Substitutions in a minibinder against the ATP synthase epsilon chain

A loop proline, touched by two binder helices, marked the site on the target, the ATP synthase epsilon chain from Peptoniphilaceae. Beside it lay strands bearing a tyrosine and several smaller side chains. All structures and binding effects described here, however plausible, were computed rather than measured.

Target sequence: MIDLRLVTPYADGFEQQVDKIIVRGIMGDMMLMKGTAPIVTPLAYDAVRIFENGQEKKAVVHGGYVSMQNDVCTIATTAFEWTDDIDRERAEAAKKRAEEELKATESKERIKEAQLALYRALARLRHGRRR

Starting 70-residue minibinder: MSLRERFLAKLKTEESIREGREAAARLFAEIDEKVAQGESGSEEAQKLVEMLIALQEALSEVRRRRREAQ

Predicted starting complex, target first:
């Protein structure tokens, strides 16, 4: 088992023991489990698959970094959302708002904010459960 | 006193920890910008991860002490 620790500047994090996780790095999926060599790498706006006691839970992370050292896996991200908690309707609305902002603004700061909002919405739509 | 204990001693209130989280959020954005430009950011990212861990631990400790003091 490994220790999974989630930290974020915007909310309380958590820590739990898990069997393994699969994260989406910039260069593809990575499995992190007991005995994984030390690594620090950026994360995509995408799913984290968490395996505990024969059960898989799935969440979306909104970019960030994963650090694995001494069987402690730390995810530092701006947002973490269990896929069961995702509201797809609100994610679709957020996508539309971000797309409209990208059409309407020329400010570099507002363009970047809108792009990040779009990435968050798209990750939620890819992995949110369909009802 | 350990290095961790000295760092946690500086983070004694939820307000000071919130200020630290705001600083970590700014650092997060700076590192993302450098990585997007093709620069290596792995050392900076590890420092950010360690900073966020310490802030979360400090917050948990402050909240624990408050509950015990009631």
């Amino acid at each position: 088992m490994i220790d999974l620790r989630l930290v974020t500047p915007y909310a309380d994090g958590f820590e739990q023991q898990v069997d393994k996780i699969i994260v989406r790095g910039i260069m593809g999926d990575m499995m992190l489990m007991k005995g994984t060599a030390p690594i620090v790498t950026p994360l995509a706006y995408d799913a984290v698959r968490i395996f505990e006691n024969g059960q898989e839970k799935k969440a979306v992370v909104h970019g960030g970094y994963v650090s694995m050292q001494n069987d402690v896996c730390t995810i530092a991200t701006t947002a973490f959302e269990w896929t069961d908690d995702i509201d797809r309707e609100r994610a679709e609305a957020a996508k539309k708002r971000a797309e409209e902002e990208l059409k309407a603004t020329e400010s570099k700061e507002r363009i970047k904010e809108a792009q990040l909002a779009l990435y968050r919405a798209l990750a939620r739509l890819r992995h949110g459960r369909r009802r | 006193m350990s290095l961790r204990e000295r760092f946690l001693a500086k983070l004694k209130t939820e307000e000071s920890i919130r200020e630290g989280r705001e600083a970590a959020a700014r650092l997060f954005a700076e590192i993302d910008e450098k990585v997007a430009q093709g620069e290596s950011g792995s050392e900076e990212a590890q420092k950010l991860v360690e900073m966020l861990i310490a802030l979360q631990e400090a917050l948990s400790e402050v909240r624990r002490r408050r509950r015990e003091a009631q």

Binder helices 2 and 3 covered the proline, target Pro9, and reached the tyrosine, target Tyr65. Each trial altered the parent, meaning the best binder design so far.

Trial 1. The substitutions p.Gln46Ala, p.Ile53Ala and p.Gln56Val changed helix 3. Binder Gln46 had touched target Val40 and hydrogen-bonded to target Ser67, Ile53 had met target Arg5 and Thr74, and Gln56 had hydrogen-bonded to the target Gly13 backbone. The variant ranked far lower, and no reliable complex was predicted. Lost hydrogen bonds and lost packing may both have contributed.

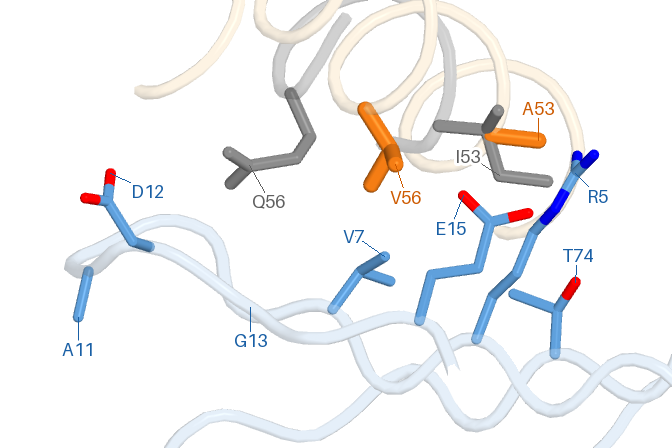
Binder p.Gln56Val and p.Ile53Ala near target Arg5, Gly13 and Thr74, with old side chains gray, new ones orange and target residues blue. These views use one predicted model apiece and draw its polar contacts as dashes; the text follows the consensus of the predictions, so the two can differ.

Trial 2. With p.Phe28Gly, helix 2 lost a ring that had lain against target Pro9, Gly64, Tyr65 and Ala76 through Thr78. This design ranked far lower and could not be placed with confidence. Glycine probably left a gap in the interface and loosened the helix.

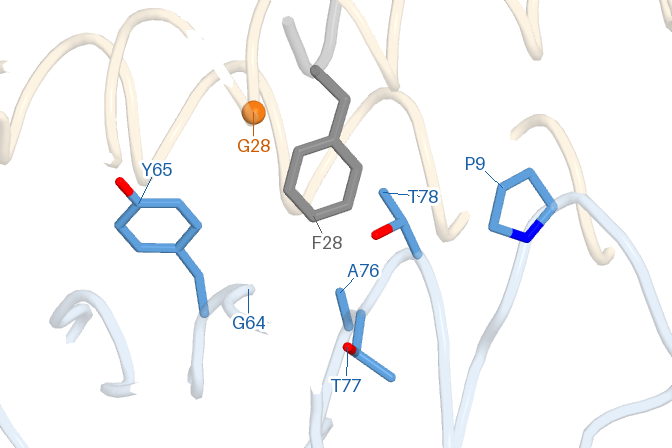
Binder p.Phe28Gly with target Pro9, Tyr65 and Thr78.

Trial 3. The substitutions p.Phe28Met, p.Ala29Gln and p.Asp32Val replaced the same ring, an alanine grazing target Lys112, and an aspartate hydrogen-bonded to target Tyr65. The result ranked lower. Methionine kept most of the ring's contacts, glutamine found no steady partner, and valine met target Gly64 and Tyr65. Polar links to target Tyr65, Ser67 and Lys112 disappeared, which may explain the decline.

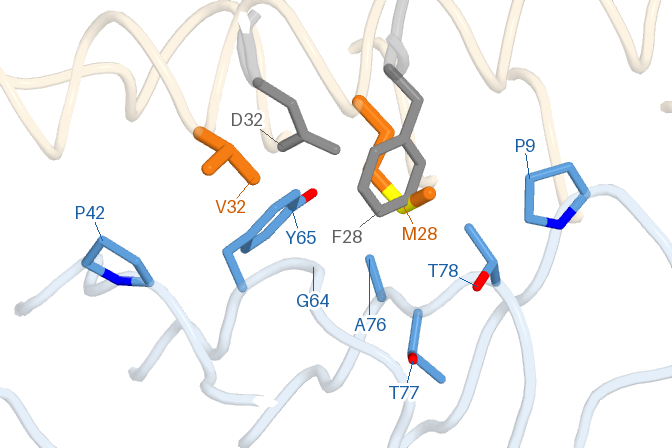
Binder p.Phe28Met and p.Asp32Val with target Pro9, Gly64 and Tyr65.

Trial 4. In helix 1, p.Ala9Glu replaced a residue with no lasting target contact. The ranking was essentially unchanged. Glutamate also stayed clear of the target, presumably leaving its charge with little to affect.

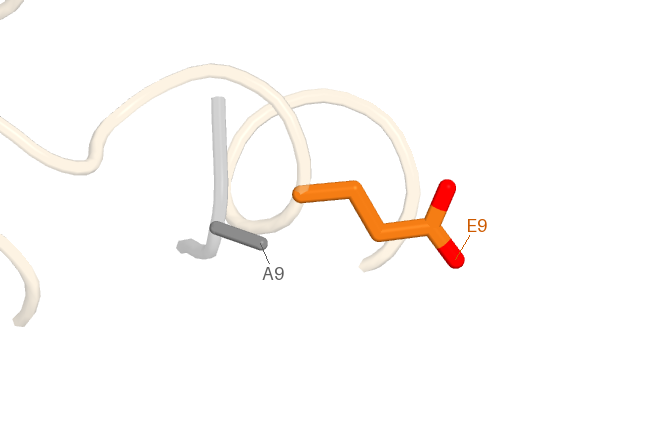
Binder p.Ala9Glu, with no target residue near enough to draw.

Trial 5. The substitution p.Ala25Gly removed a helix 2 methyl group resting on target Pro9 and Tyr10. The design ranked lower, and its placement became uncertain. Either less cover for the target loop or a more flexible helix could account for this.

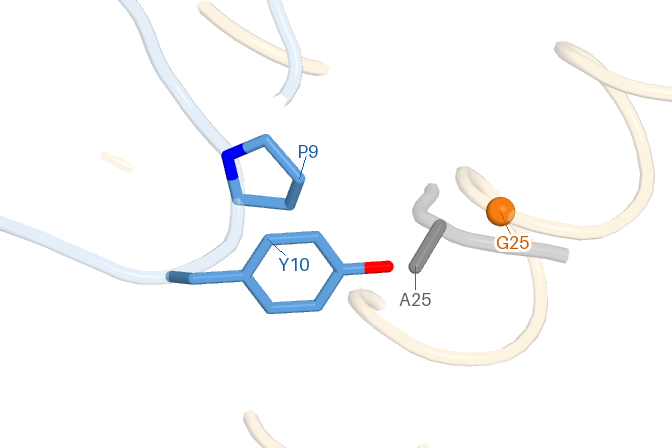
Binder p.Ala25Gly with target Pro9 and Tyr10.

Trial 6. Here p.Ala25Phe came with p.Ile31Ala and p.Ser60Pro. The alanine had touched target Pro9 and Tyr10, the helix 2 isoleucine target Tyr65, and the helix 3 serine nothing consistently. The combination ranked far higher and became the parent. Binder Phe25 kept the loop contacts and reached target Thr78, Ala31 touched target Tyr65 and added a backbone hydrogen bond, and Pro60 had no steady partner. Binder Arg21 traded its salt bridge with target Asp12 for a hydrogen bond to the target Pro9 backbone and contact with target Tyr10. Binder Phe28 lost target Tyr65, and Glu33 its salt bridge to target Lys112. Broader aromatic cover of the loop plausibly helped, but no substitution was isolated.

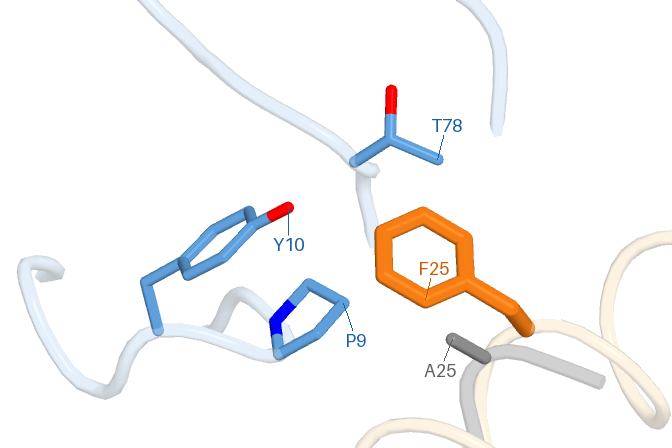
Binder p.Ala25Phe with target Pro9, Tyr10 and Thr78.

Trial 7. On helix 3, p.Leu55Tyr enlarged a residue that had only brushed target Pro9 and Ala11. It ranked far lower. Tyrosine settled against target Pro9 and other binder residues gained packing, so the contacts did not explain the drop.

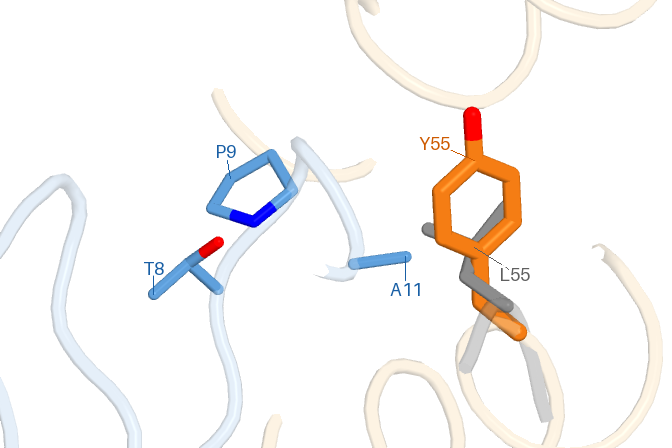
Binder p.Leu55Tyr with target Thr8, Pro9 and Ala11.

Trial 8. The substitutions were p.Arg4Pro, p.Val49Leu and p.Leu52Phe. Binder Arg4 had sat near the like-charged target Arg5, Val49 on target Thr74, and Leu52 among target Val7, Thr8, Pro9 and Ala76. The variant ranked far lower, with no dependable binding mode predicted. Larger side chains may have crowded helix 3 against the strands, while proline may have disturbed helix 1.

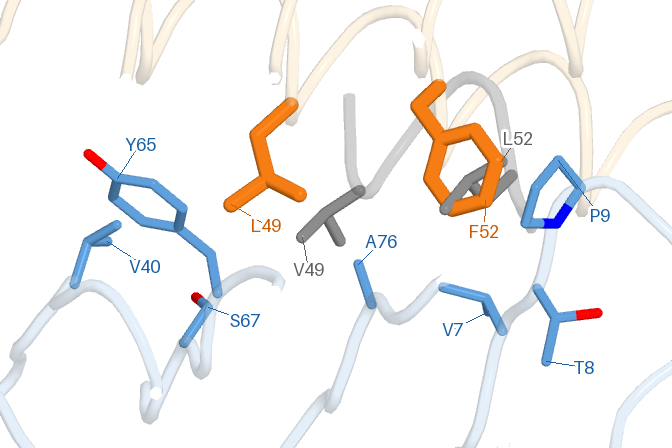
Binder p.Leu52Phe and p.Val49Leu with target Val7, Pro9 and Ala76.

Trial 9. This trial combined p.Phe28Glu, p.Ala31Ile and p.Gln56Lys. The ring had contacted target Pro9, Gly64 and Ala76 through Thr78, the alanine target Tyr65, and the glutamine, faintly, the region around target Ala11. The design ranked far lower, and its position was unresolved. Putting a charge into the ring's seat was a likely cost, though not a separable one.

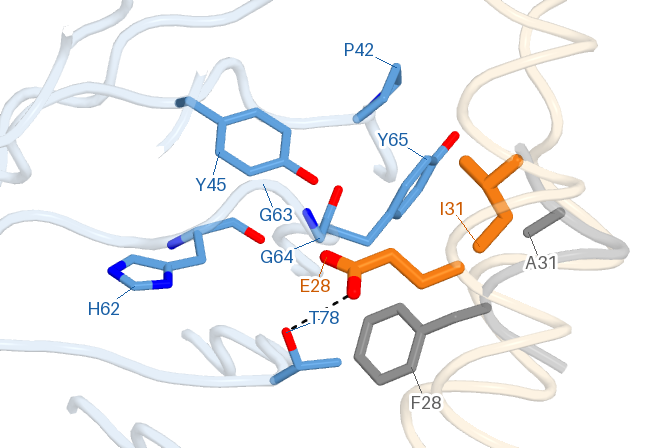
Binder p.Phe28Glu and p.Ala31Ile with target Gly64, Tyr65 and Thr78.

Trial 10. Along helix 3, p.Ala45Val, p.Ile53Ala and p.Gln56Met replaced residues that had respectively touched target Tyr65, touched target Arg5 and skimmed the target loop. Together they ranked far lower. No trustworthy complex emerged, and shortening the isoleucine may have removed useful packing, as in trial 1.

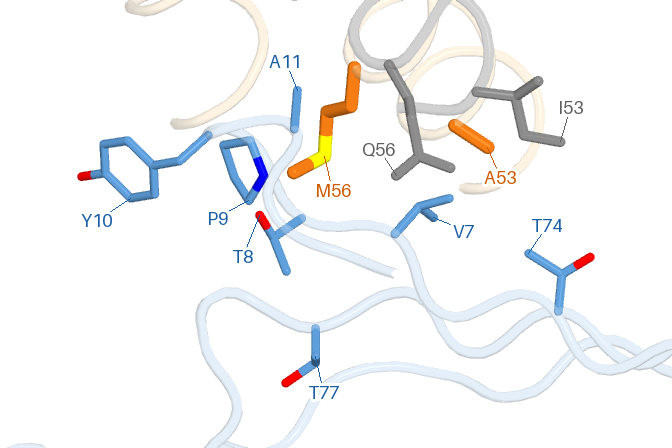
Binder p.Gln56Met and p.Ile53Ala, overlaid on the parent's pose, with target Val7, Ala11 and Thr74.

Trial 11. Alone, p.Ala45Val enlarged the residue lying against target Tyr65. The design ranked higher and became the parent. Valine reached both target Val40 and Tyr65, probably filling a small hydrophobic space. Binder Gln56 gained contact with target Ala11, while Gln46 lost its hydrogen bond to target Ser67. The drop in trial 10 therefore seemed to require one or both accompanying substitutions.

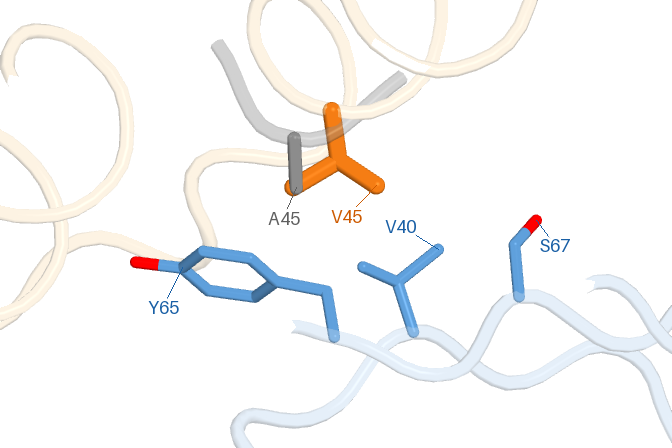
Binder p.Ala45Val with target Val40, Tyr65 and Ser67.

Trial 12. The substitutions p.Arg4Ser, p.Val45Trp and p.Gln56Val altered the arginine near target Arg5, the valine on target Val40 and Tyr65, and the glutamine on target Ala11. This set ranked far lower. Serine made no steady contact, tryptophan added target Thr41 and Pro42, and the new valine met target Val7 through Pro9 and Ala76. The binder shifted, losing packing from its Val35 and Leu48, perhaps because tryptophan was too bulky.

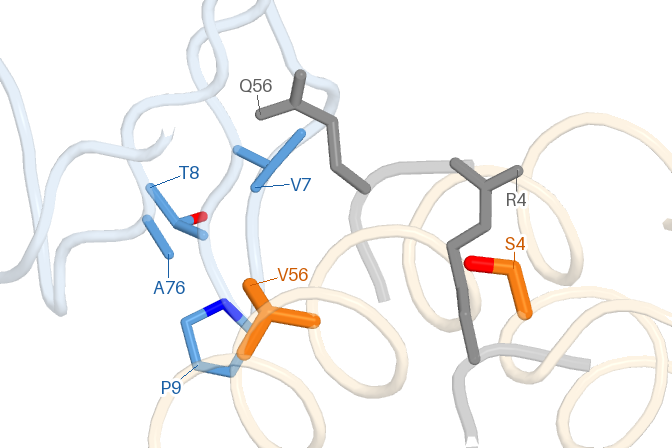
Binder p.Gln56Val and p.Arg4Ser with target Val7, Pro9 and Ala76, the parent overlaid on the new pose.

Trial 13. With p.Val45Phe, a ring replaced the valine touching target Val40 and Tyr65. The variant ranked far lower. Phenylalanine met target Pro42 and Tyr65, and the binder again shifted, its Val35 leaving target Tyr65 and its Leu48 leaving target Ala76. The position apparently had room for valine but not for an aromatic ring.

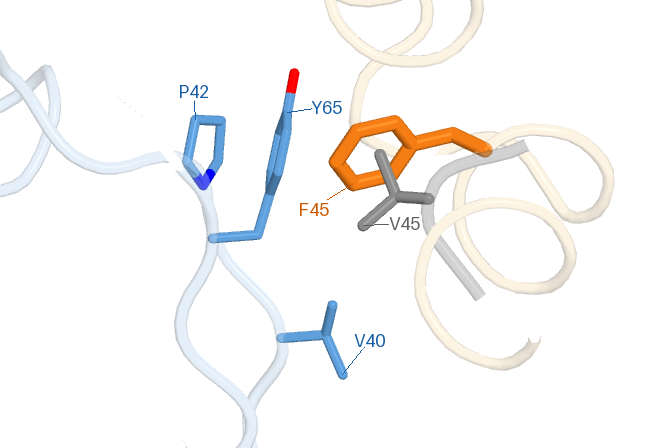
Binder p.Val45Phe with target Val40, Pro42 and Tyr65, the parent overlaid on the new pose.

Trial 14. The substitutions p.Phe28Leu, p.Ala31Leu and p.Leu55Ile changed the ring on target Pro9 and Ala76 through Thr78, the alanine on target Tyr65, and the leucine on target Pro9. The design ranked far lower and lacked a convincing placement. All the replacements were hydrophobic, suggesting that shape mattered too.

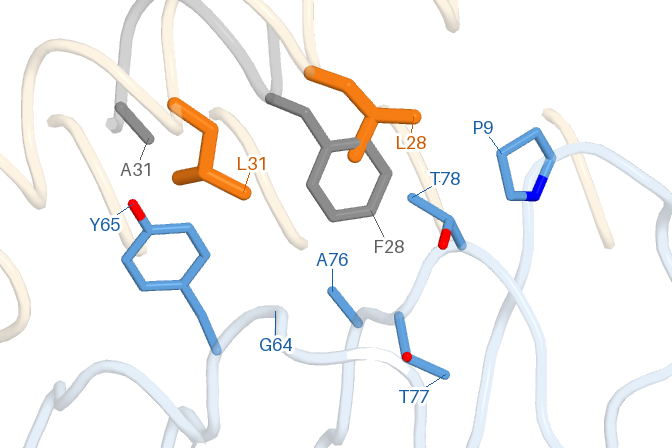
Binder p.Phe28Leu and p.Ala31Leu, overlaid on the parent's pose, with target Pro9, Tyr65 and Thr78.

Trial 15. Helix 3 received p.Val49Pro, p.Leu52Trp and p.Ile53Arg. The valine had touched target Thr74, the leucine target Val7 through Pro9 and Ala76, and the isoleucine target Arg5. The result ranked far lower, with no reliable interface. A kinked helix, crowding by tryptophan and repulsion from target Arg5 were all possible causes.

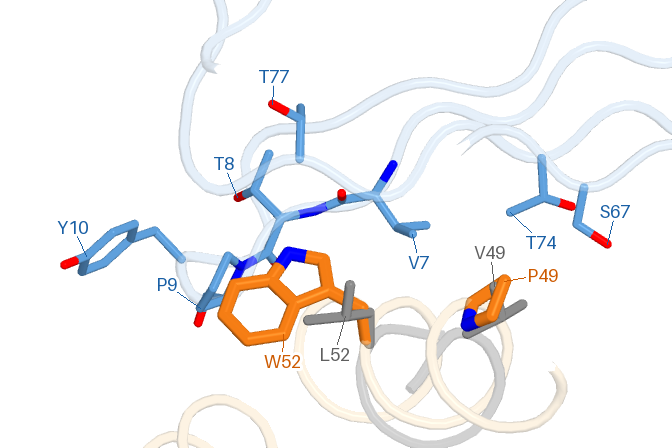
Binder p.Leu52Trp and p.Val49Pro, overlaid on the parent's pose, with target Val7, Pro9 and Thr74.

Trial 16. Here p.Phe28Asn, p.Val49Ile and p.Gln56Tyr replaced the ring between target Pro9 and Thr78, the valine on target Thr74, and the glutamine on target Ala11. The variant ranked far lower. In a shifted complex, asparagine met target Tyr65, isoleucine target Val40 and Tyr65, and tyrosine target Val7 through Pro9, Ala76 and Thr77. Binder Val45 lost its contacts, and the new packing apparently did not compensate.

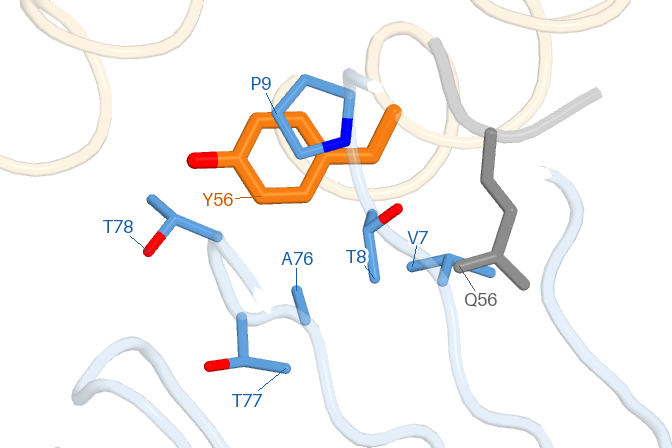
Binder p.Gln56Tyr with target Val7, Pro9 and Thr77, the parent overlaid on the new pose.

Trial 17. In helix 2, p.Arg21Val shortened a residue that had lain along target Pro9 and Tyr10 and hydrogen-bonded to the proline's backbone. It ranked lower. Valine kept only the packing against target Pro9, so arginine's reach and hydrogen bond had probably helped.

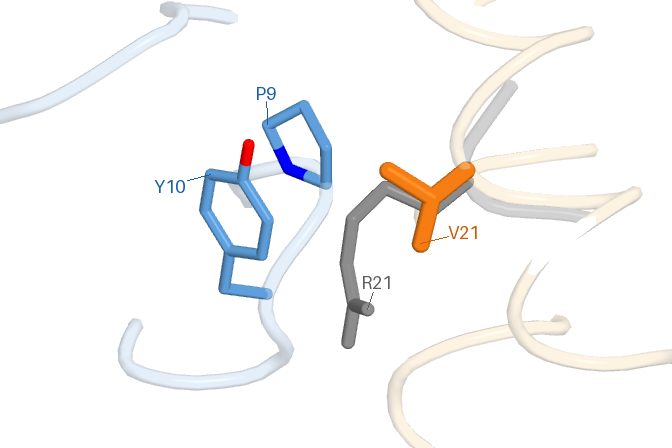
Binder p.Arg21Val with target Pro9 and Tyr10.

Trial 18. The substitution p.Phe28Gln exchanged the ring on target Pro9 and Ala76 through Thr78 for an amide. The design ranked far lower. Glutamine merely grazed target Gly64, Tyr65 and Thr78, suggesting that a flexible polar side chain could not replace the broad nonpolar face.

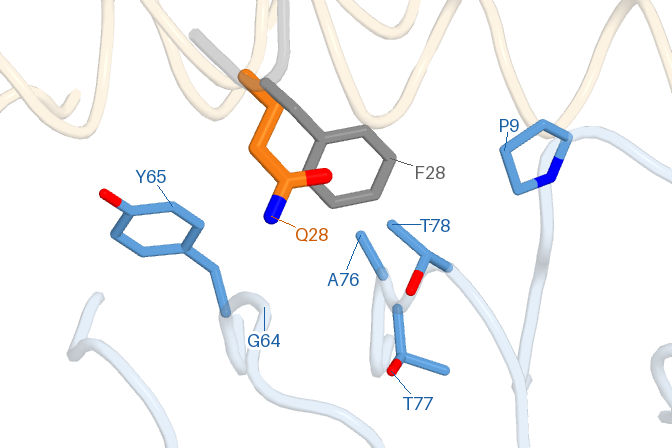
Binder p.Phe28Gln with target Pro9, Gly64, Tyr65 and Thr78.

The best design came from trial 11 and carried p.Ala25Phe, p.Ile31Ala, p.Ala45Val and p.Ser60Pro. It ranked far higher than the start, with a confidently predicted interface.

Final sequence: MSLRERFLAKLKTEESIREGREAAFRLFAEADEKVAQGESGSEEVQKLVEMLIALQEALPEVRRRRREAQ

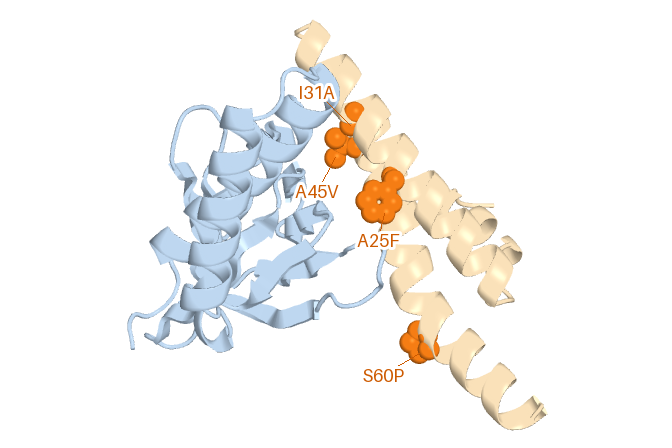
The whole final complex, with the target pale blue, the binder pale orange and side chains that differ from the start as orange spheres.

The predictions favored a binder that surrounded target Pro9 and its neighbors with fitted hydrophobic side chains. Binder Phe28 had the clearest support, since every variant lacking it ranked lower. Binder Phe25 and Leu52 shared this patch, although their support came from combined substitutions. Nearby, arginine at binder position 21, long enough to hydrogen-bond to the loop backbone, was preferred to valine. Against target Val40 and Tyr65, binder position 45 favored valine over both alanine and aromatics. Less directly, the results supported a small binder residue at 31 and branched hydrophobic ones at 49 and 53.

The predictions disfavored glycine at binder position 25, glycine or polar residues at 28, aromatic rings at 45 and tyrosine at 55. Extra bulk appeared to improve predicted binding only where it fitted without displacing the helices.